The target is a DUF3024 domain-containing protein: MAFSEIELKRCEKALAQFLEHRRPPVHIRDQLDFSYRITGHSVEIFEVRPDWHNPALKRELPVAKATYVRTRNHWKLFWMRQDLKWHSYAPNSVFKTLAALLDVVDSDEYGCFFG

The starting binder is a nanobody (VHH): QVQLQESGGGLVQPGGSLRLSCAASGFAYGLRLMSWVRQAPGEGREWVSVILGLEGFPYYVDSVKGRFTIARDNVKNTLYLLMDSLKSDDTAVYYCAKVDFRTGEFVFKYWGQGTQVTVSS

In silico complex, binder last:
Amino acid sequence: MAFSEIELKRCEKALAQFLEHRRPPVHIRDQLDFSYRITGHSVEIFEVRPDWHNPALKRELPVAKATYVRTRNHWKLFWMRQDLKWHSYAPNSVFKTLAALLDVVDSDEYGCFFG
Amino acid sequence: QVQLQESGGGLVQPGGSLRLSCAASGFAYGLRLMSWVRQAPGEGREWVSVILGLEGFPYYVDSVKGRFTIARDNVKNTLYLLMDSLKSDDTAVYYCAKVDFRTGEFVFKYWGQGTQVTVSS
């Protein structure tokens, strides 16, 4: 079951605040920036940069995924490892709010999201 | 935990070259956002070069453009600064640092101990 309109706006507000906090300097955003996509109950956060072979195209490289579990009313956090698969974030994978989850991604204590 | 260790500094004549190395550990996903920062005697710290993203896009301050090259080896988790055409103004302690972004600005999260570069005739 997809998010309601109110749930989507709440997610988008938290994500917008997170991305604004994480944004690189204006003059390098054409070469490196961040974005998100909401699909079903999952939010994926991406690094965005030009494709090596065709700079007119943008590549999205996965950084983090947050999945809302409605039956438990909580969010689960995943990170992208070198095997190109999503892995549960071992220090603490469960959060009450998306904002709390995003604070952990932003801090990146172990270098799992921004390397 | 993150650790950064610089090496390769020394005394060199003007016009000379040096290669600095920074051995890094404690990163789960390679060296994506790294910098070289220098501190001249009596001055504050200033970044001289950054390397950004998985593909390693480099940026330089104007005073070192064309003379310095930042590079990395993600297999060895090592950051390099290749310094050519050195000038007396380049005399400083050089630090390896982990870069991050905050609201359109560079911030530096982790620092090495520094390596001295002295350019003197």
């Amino acid at each position: 079951m997809a998010f309601s309109e109110i749930e989507l706006k709440r997610c988008e507000k938290a994500l917008a605040q997170f991305l604004e906090h994480r944004r690189p300097p204006v003059h390098i955003r054409d070469q490196l920036d961040f974005s998100y996509r909401i699909t079903g109950h999952s939010v994926e956060i991406f690094e965005v940069r030009p494709d090596w072979h065709n700079p007119a195209l943008k590549r999205e490289l996965p950084v983090a995924k947050a999945t809302y579990v409605r039956t438990r009313n909580h969010w689960k956090l995943f990170w992208m490892r070198q095997d190109l698969k999503w892995h549960s974030y071992a220090p603490n994978s469960v959060f009450k709010t998306l904002a709390a989850l995003l604070d952990v991604v932003d801090s990146d204590e172990y270098g799992c999201f921004f390397g | 935990q993150v650790q950064l260790q610089e090496s390769g500094g020394g005394l060199v004549q003007p016009g000379g070259s040096l290669r600095l190395s920074c051995a890094a550990s404690g990163f789960a996903y390679g060296l994506r956002l790294m910098s070289w920062v220098r501190q001249a005697p009596g001055e504050g710290r200033e970044w001289v070069s950054v390397i950004l993203g998985l593909e390693g896009f480099p940026y330089y301050v104007d005073s070192v453009k064309g003379r310095f090259t930042i590079a990395r080896d993600n297999v060895k988790n090592t950051l390099y600064l290749l310094m050519d055409s050195l000038k007396s103004d380049d005399t400083a302690v050089y630090y390896c640092a982990k870069v991050d972004f905050r609201t359109g600005e560079f911030v530096f999260k982790y620092w090495g101990q520094g390596t001295q570069v002295t350019v003197s005739s």

One side of the site runs from target Glu20 to Phe34, with nonpolar side chains beside accessible backbone. The other brings target Trp79 to Gln82 together with the C-terminal tail, Asp106 to Gly115. Target strands also contribute charged Glu47, Arg49 and Arg59.

Numbering is sequential along each chain, not by an antibody scheme, and residues belong to the binder unless marked as the target's. Nothing here is measured in a laboratory: every structure and every effect is a computed prediction. Each mutant is compared with the parent, the best design so far.

## Isoleucine at 57

Q: What does p.Phe57Ile do in CDR2?

A: Predicted binding is unchanged, and the parent stays. Isoleucine rests against target Gln31 as phenylalanine does, so this contact seems not to need a ring. Elsewhere, Tyr29 picks up contact with target Trp79 and Cys112.

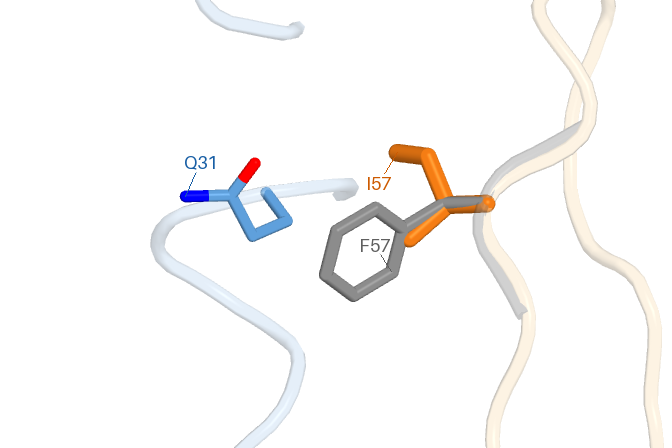
Close-up of p.Phe57Ile, with the old side chain in gray, the new one in orange and target Gln31 in blue. Throughout, dashed lines are the polar contacts of just the one model drawn; a bond that most other predictions lack is treated as absent in the text.

## Aspartate at 104

Q: How does p.Gly104Asp fare in CDR3?

A: It comes out behind in the prediction and is dropped. Gly104 makes a main-chain hydrogen bond with the backbone of target Arg23. The mutant cannot be placed reliably, so the cause is an inference: a side chain may crowd this close approach of backbones.

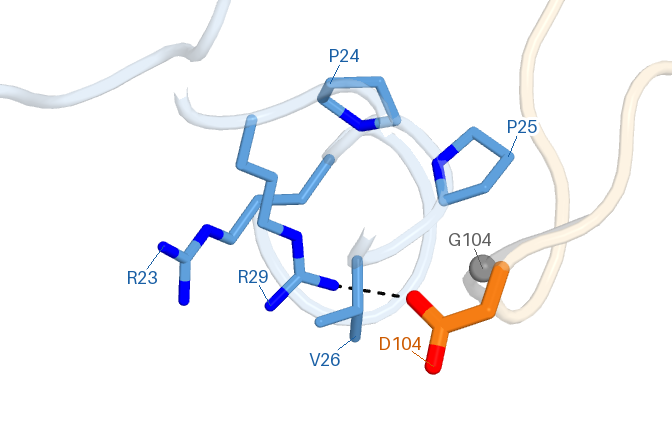
The p.Gly104Asp substitution with target Arg23, Pro24, Pro25, Val26 and Arg29.

## Leucine at 100

Q: What follows when p.Asp100Leu removes a charge from CDR3?

A: The substitution is predicted to be neutral and is not kept. A salt bridge to target Arg22 gives way to a glancing contact. Glu55 also loses its packing against target Arg49, and Lys109 its hydrogen bond to the backbone of target Ser107, with no evident net cost.

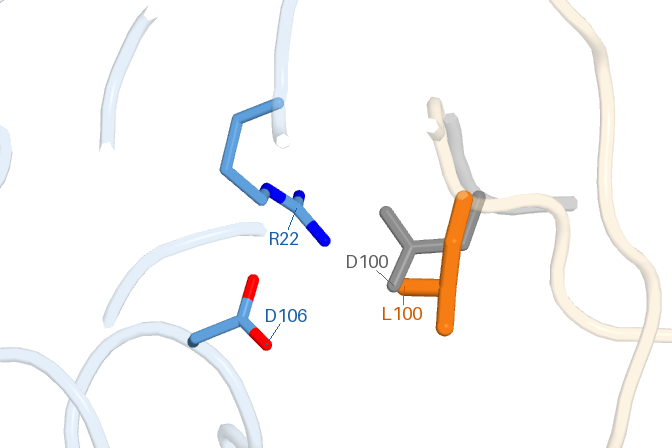
The p.Asp100Leu substitution with target Arg22 and Asp106.

## Methionine at 104

Q: What about a flexible, uncharged side chain, as in p.Gly104Met?

A: The calculation disfavors it, so glycine stays. The parent's backbone bond to target Arg23 cannot be assessed in the mutant, whose placement is uncertain. Since methionine and aspartate both fall behind, charge alone is an unlikely explanation.

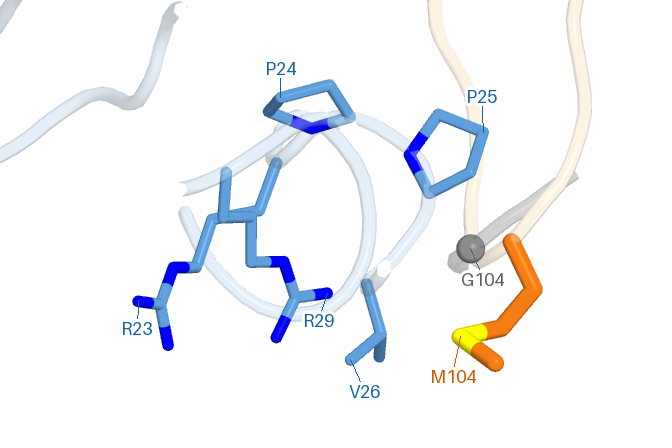
The p.Gly104Met substitution beside target Arg23 to Val26 and Arg29.

## Asparagine at 29

Q: In CDR1, how does p.Tyr29Asn compare?

A: Predicted binding is greatly improved, and this mutant becomes the parent. Tyrosine lies against target Gln82, whereas asparagine settles against target Trp79 and Cys112 and hydrogen bonds to the backbone of target Met80 and Cys112. Neighboring Ala28 gains a main-chain bond with target Tyr110. A short polar side chain probably lets the loop fit closely while satisfying the target's exposed peptide groups.

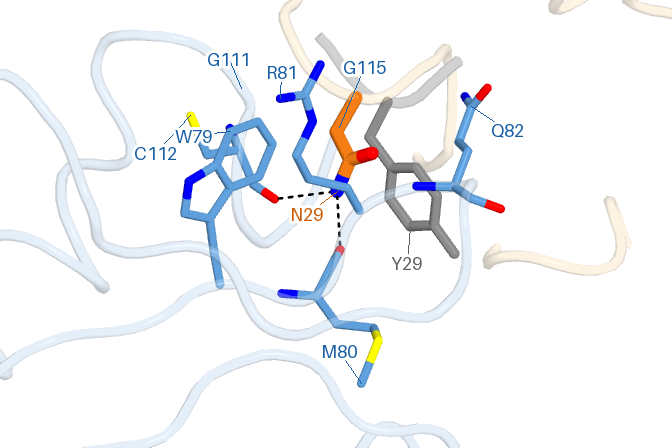
The p.Tyr29Asn substitution among target residues including Trp79, Met80, Gln82 and Cys112.

## Phenylalanine at 29

Q: Where does p.Asn29Phe rank against this parent?

A: It comes out far behind in the prediction, and Asn29 stays. No dependable model of the complex emerges. Phenylalanine's ring cannot reproduce the amide's hydrogen bonds to target Met80 and Cys112, and, like tyrosine's, it may be too bulky for that spot.

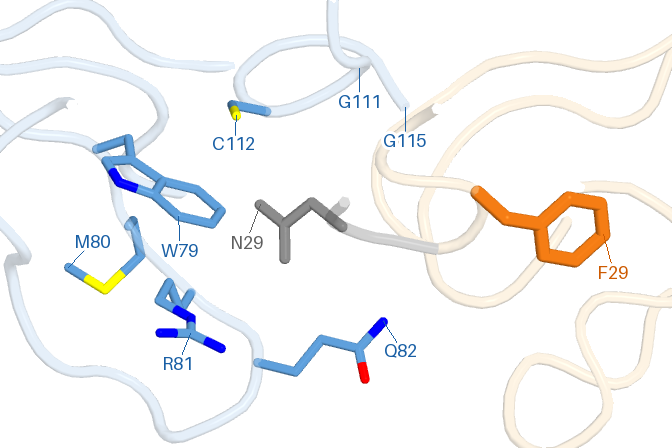
The p.Asn29Phe mutant laid onto the earlier design's pose, with target Trp79 to Gln82, Gly111, Cys112 and Gly115.

## Alanine at 55

Q: What is the effect of p.Glu55Ala in CDR2?

A: The calculation has no preference, and the parent keeps glutamate. Alanine still touches target Arg49 but gives up the salt bridges to target Arg49 and Arg59. Such pairs may contribute little when water solvates the separate charges about as well.

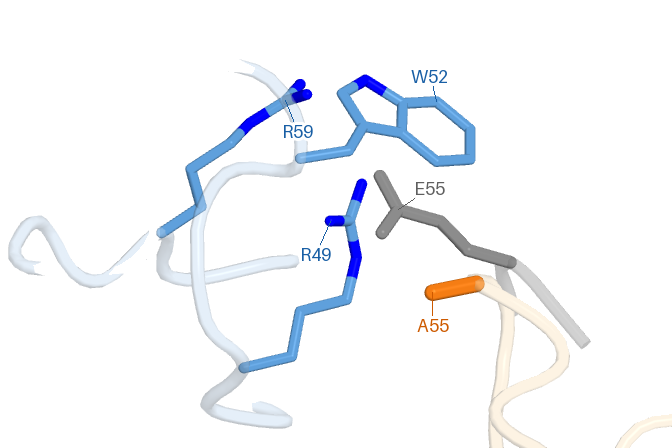
The p.Glu55Ala substitution with target Arg49, Trp52 and Arg59.

## Glutamate at 52

Q: And p.Leu52Glu, in the same loop?

A: Predicted binding is sharply reduced, so leucine remains. Leu52 only grazes target Ile28, Leu32 and Arg49, yet the mutant has no trustworthy docked arrangement. Burying a carboxylate near the nonpolar members of that group is a plausible penalty. A lightly engaged position is not necessarily free to vary.

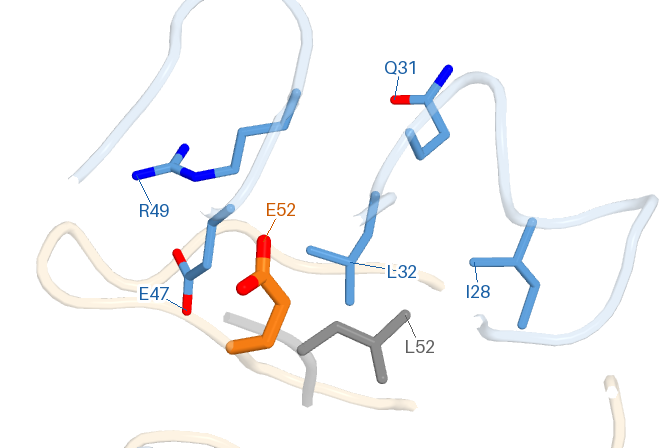
The p.Leu52Glu substitution with target Ile28, Gln31, Leu32, Glu47 and Arg49.

## Serine at 29

Q: How does the design respond to p.Asn29Ser?

A: It comes out level in the prediction, and asparagine is retained. Serine loses the contacts with target Trp79 and Met80, but still lies against target Cys112 and hydrogen bonds to the backbone of target Gly111, Cys112 and Gly115. Ala28 adds contact with target Cys112. One polar network apparently stands in for another.

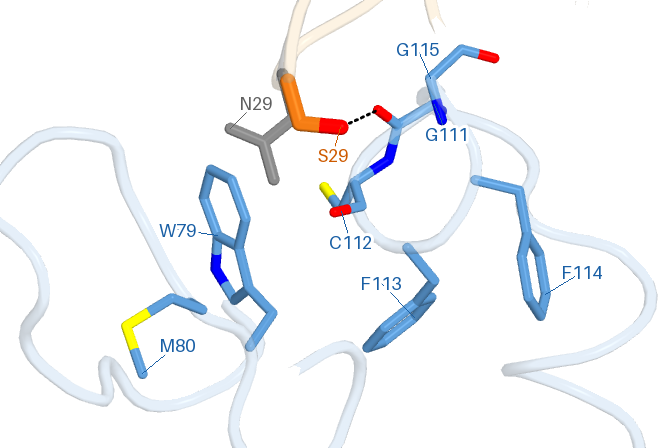
The p.Asn29Ser substitution with target Trp79, Met80 and Gly111 to Gly115.

## Valine at 100

Q: Back in CDR3, what does p.Asp100Val do?

A: It is predicted to be beneficial and is carried forward. The salt bridge to target Arg22 disappears, and valine merely brushes that residue, so the contacts do not explain the gain. Leucine is neutral here, though in an earlier parent, which cautions against crediting charge removal alone.

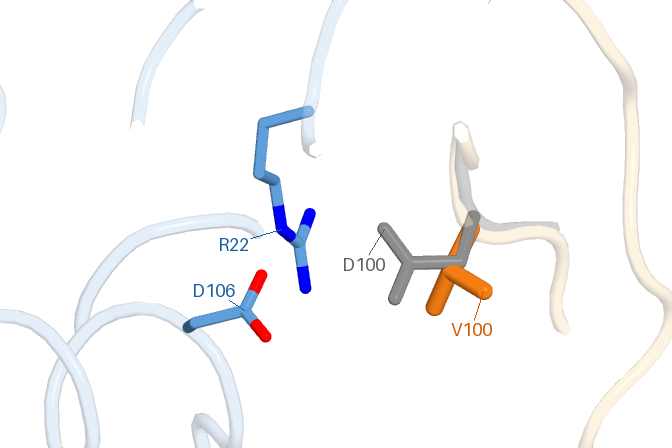
The p.Asp100Val substitution beside target Arg22 and Asp106.

## Tryptophan at 104

Q: What happens with an aromatic side chain, as in p.Gly104Trp?

A: The mutant is strongly disfavored by the calculation and set aside. Its position on the target is unresolved, whereas glycine pairs with the backbone of target Arg23. Acidic, flexible and aromatic replacements all lose, suggesting a need for glycine's small size or its unusual backbone angles.

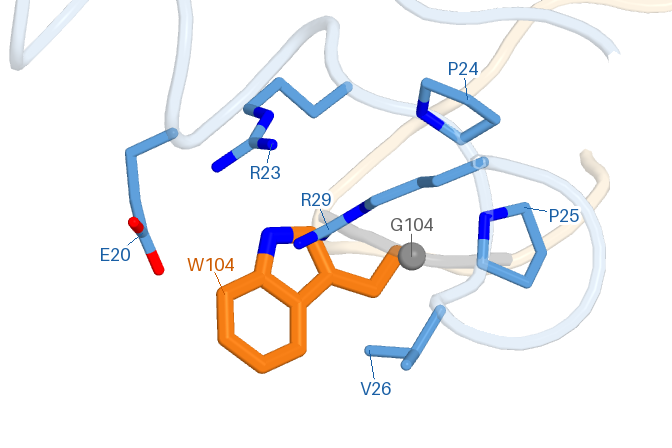
The p.Gly104Trp substitution with target Glu20, Arg23 to Val26 and Arg29.

## Tyrosine at 33

Q: How does p.Leu33Tyr fare in CDR1?

A: This mutant comes out ahead in the prediction and becomes the parent. Leucine scarcely reaches target Phe114. Tyrosine packs against target Leu32, Phe34 and Phe114 and hydrogen bonds to target Glu47, while Asn29 gains a main-chain bond with target Gly111. A ring tipped with a hydroxyl seems well matched to a nonpolar patch bordered by an acid.

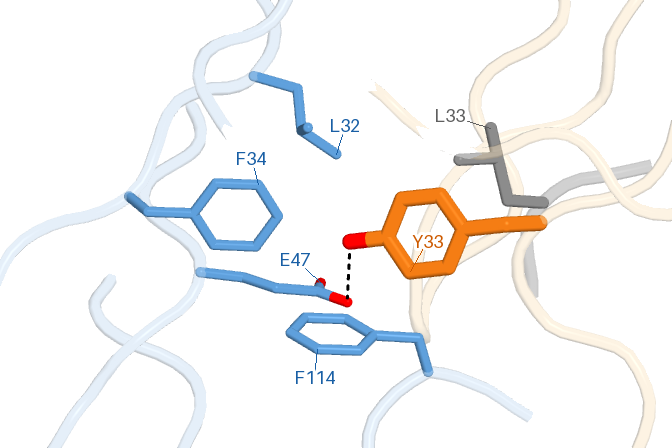
The p.Leu33Tyr substitution with target Leu32, Phe34, Glu47 and Phe114.

## Aspartate at 101

Q: What does the calculation make of p.Phe101Asp in CDR3?

A: It is predicted to be highly deleterious and is rejected. Phe101 nestles among target Arg22, Arg23, Pro24, Pro25, Leu32 and Phe34, while the mutant yields no convincing complex. A short, charged side chain presumably cannot cover this largely nonpolar surface and is costly to strip of water.

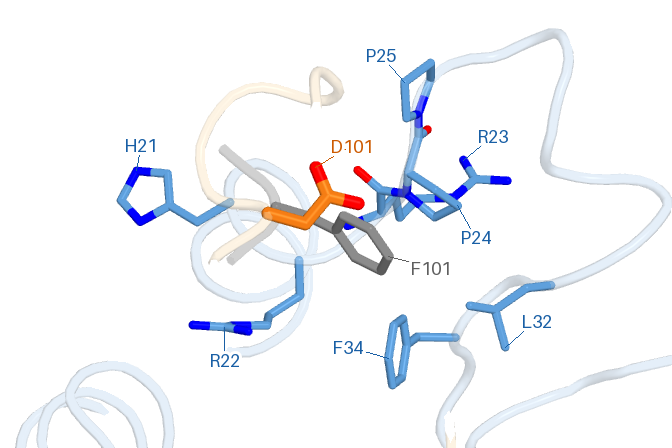
The p.Phe101Asp substitution with target His21 to Pro25, Leu32 and Phe34.

## Serine at 29 again

Q: With Val100 and Tyr33 in place, what does p.Asn29Ser do?

A: Predicted binding is again unchanged, and Asn29 stays. Serine trades the contacts with target Trp79 and Met80 for bonding centered on the backbone of target Gly111, Cys112 and Gly115. Ala28 gains a main-chain bond to target Gly111 and contact with target Cys112. The two small polar residues thus rank alike in both backgrounds.

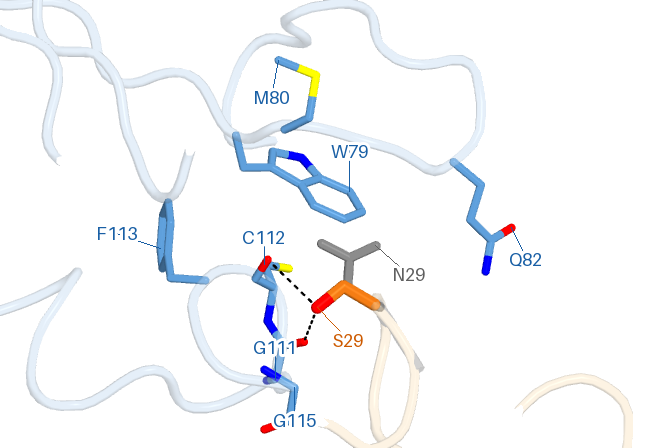
The p.Asn29Ser substitution among target residues including Trp79, Met80, Gly111, Cys112 and Gly115.

## Histidine at 30

Q: One position along, what is the effect of p.Gly30His?

A: The prediction is a tie, so the parent stands. Glycine makes only faint contact with target Gln82 and Gly115, while histidine leans on that glutamine. Ala28 adds packing with target Cys112, and Leu52 with target Leu32. There appears to be room here, but extra contact need not bring an advantage.

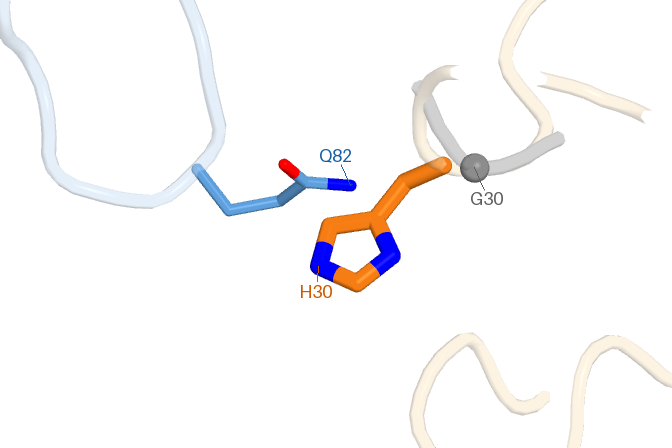
The p.Gly30His substitution beside target Gln82.

## Leucine at 57

Q: Returning to CDR2, where does p.Phe57Leu rank?

A: It is favored by the calculation and joins the parent. Phenylalanine contacts target Gln31 and Arg49, whereas leucine contacts target Gln31 and Leu32. Aliphatic packing against that leucine may account for the gain. Isoleucine reaches only target Gln31 and is neutral, but it is tested in the starting design, so shape and background cannot be separated.

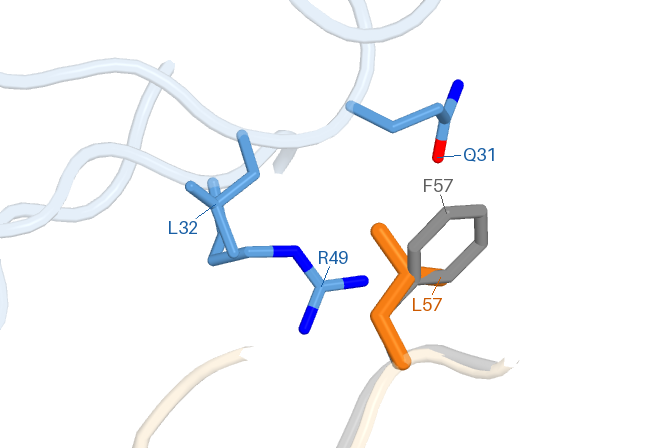
The p.Phe57Leu substitution with target Gln31, Leu32 and Arg49.

## Asparagine at 103

Q: What comes of p.Thr103Asn in CDR3?

A: The effect is predicted to be neutral, and threonine is kept. Either residue bonds to the backbone of target His21 through its own main chain, which may explain the tolerance. Gly104 loses its bond to target Arg23, hinting that glycine's value there goes beyond that bond.

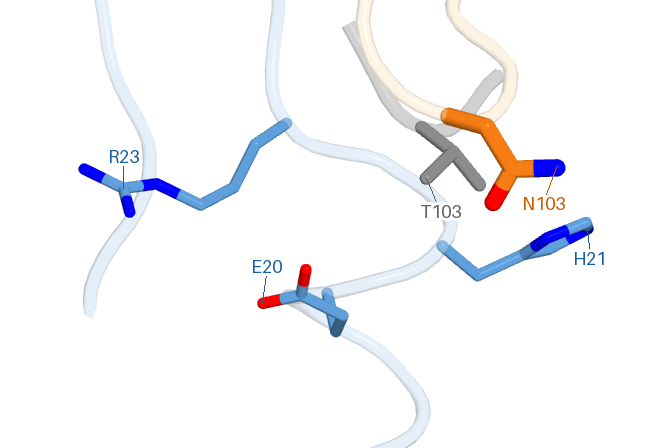
The p.Thr103Asn substitution with target Glu20, His21 and Arg23.

## Tyrosine at 27

Q: What happens when p.Phe27Tyr adds a hydroxyl in CDR1?

A: Predicted binding stays about the same, and the substitution is not adopted. Both rings sit against target Gly115, and the hydroxyl finds no new partner on the target.

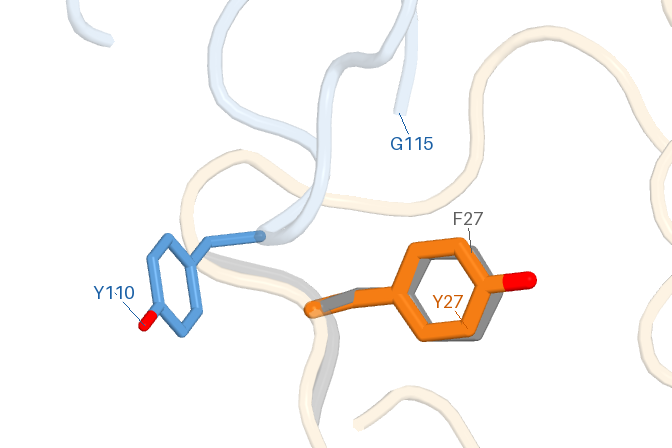
The p.Phe27Tyr substitution with target Tyr110 and Gly115.

## The design and its target

The best of the series is p.Tyr29Asn/p.Leu33Tyr/p.Phe57Leu/p.Asp100Val, which comes out far ahead of the start in the prediction and has a confidently modelled interface.

Its sequence is: QVQLQESGGGLVQPGGSLRLSCAASGFANGLRYMSWVRQAPGEGREWVSVILGLEGLPYYVDSVKGRFTIARDNVKNTLYLLMDSLKSDDTAVYYCAKVVFRTGEFVFKYWGQGTQVTVSS

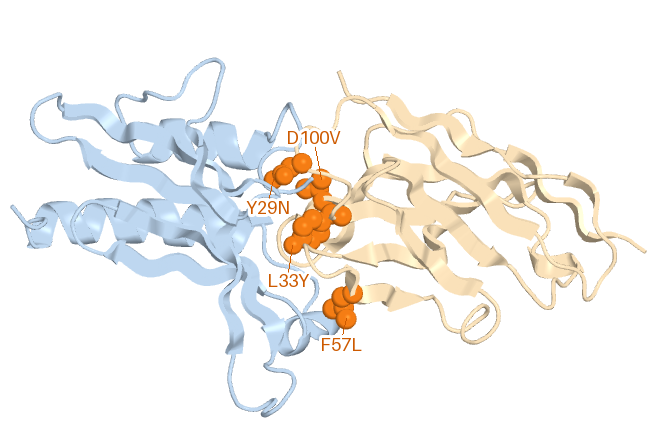
The whole final complex, with the target pale blue, the binder pale orange and the side chains that differ from the start as orange spheres.

In CDR1, the predictions favor a small polar residue at 29, asparagine or serine, that can hydrogen bond to the backbone of the target's tail. They also favor tyrosine at 33, which in the final model packs against target Phe114 and bonds to target Glu47.

In CDR3, they favor keeping Phe101 against target Arg22 to Pro25, Leu32 and Phe34, and Gly104 where the backbones meet. Valine is preferred to aspartate at 100, for reasons the contacts leave open. In CDR2, they favor leucine at 52 and 57, facing target Ile28, Gln31 and Leu32.

Positions 27, 30, 55 and 103 tolerate the substitutions tried, and the salt bridges from 55 and 100 appear dispensable. Those from Lys98 to target Asp108 and from Arg102 to target Asp106 remain untested. What the predictions advise avoiding is an aromatic ring at 29, a negative charge at 52 or 101, and a side chain at 104.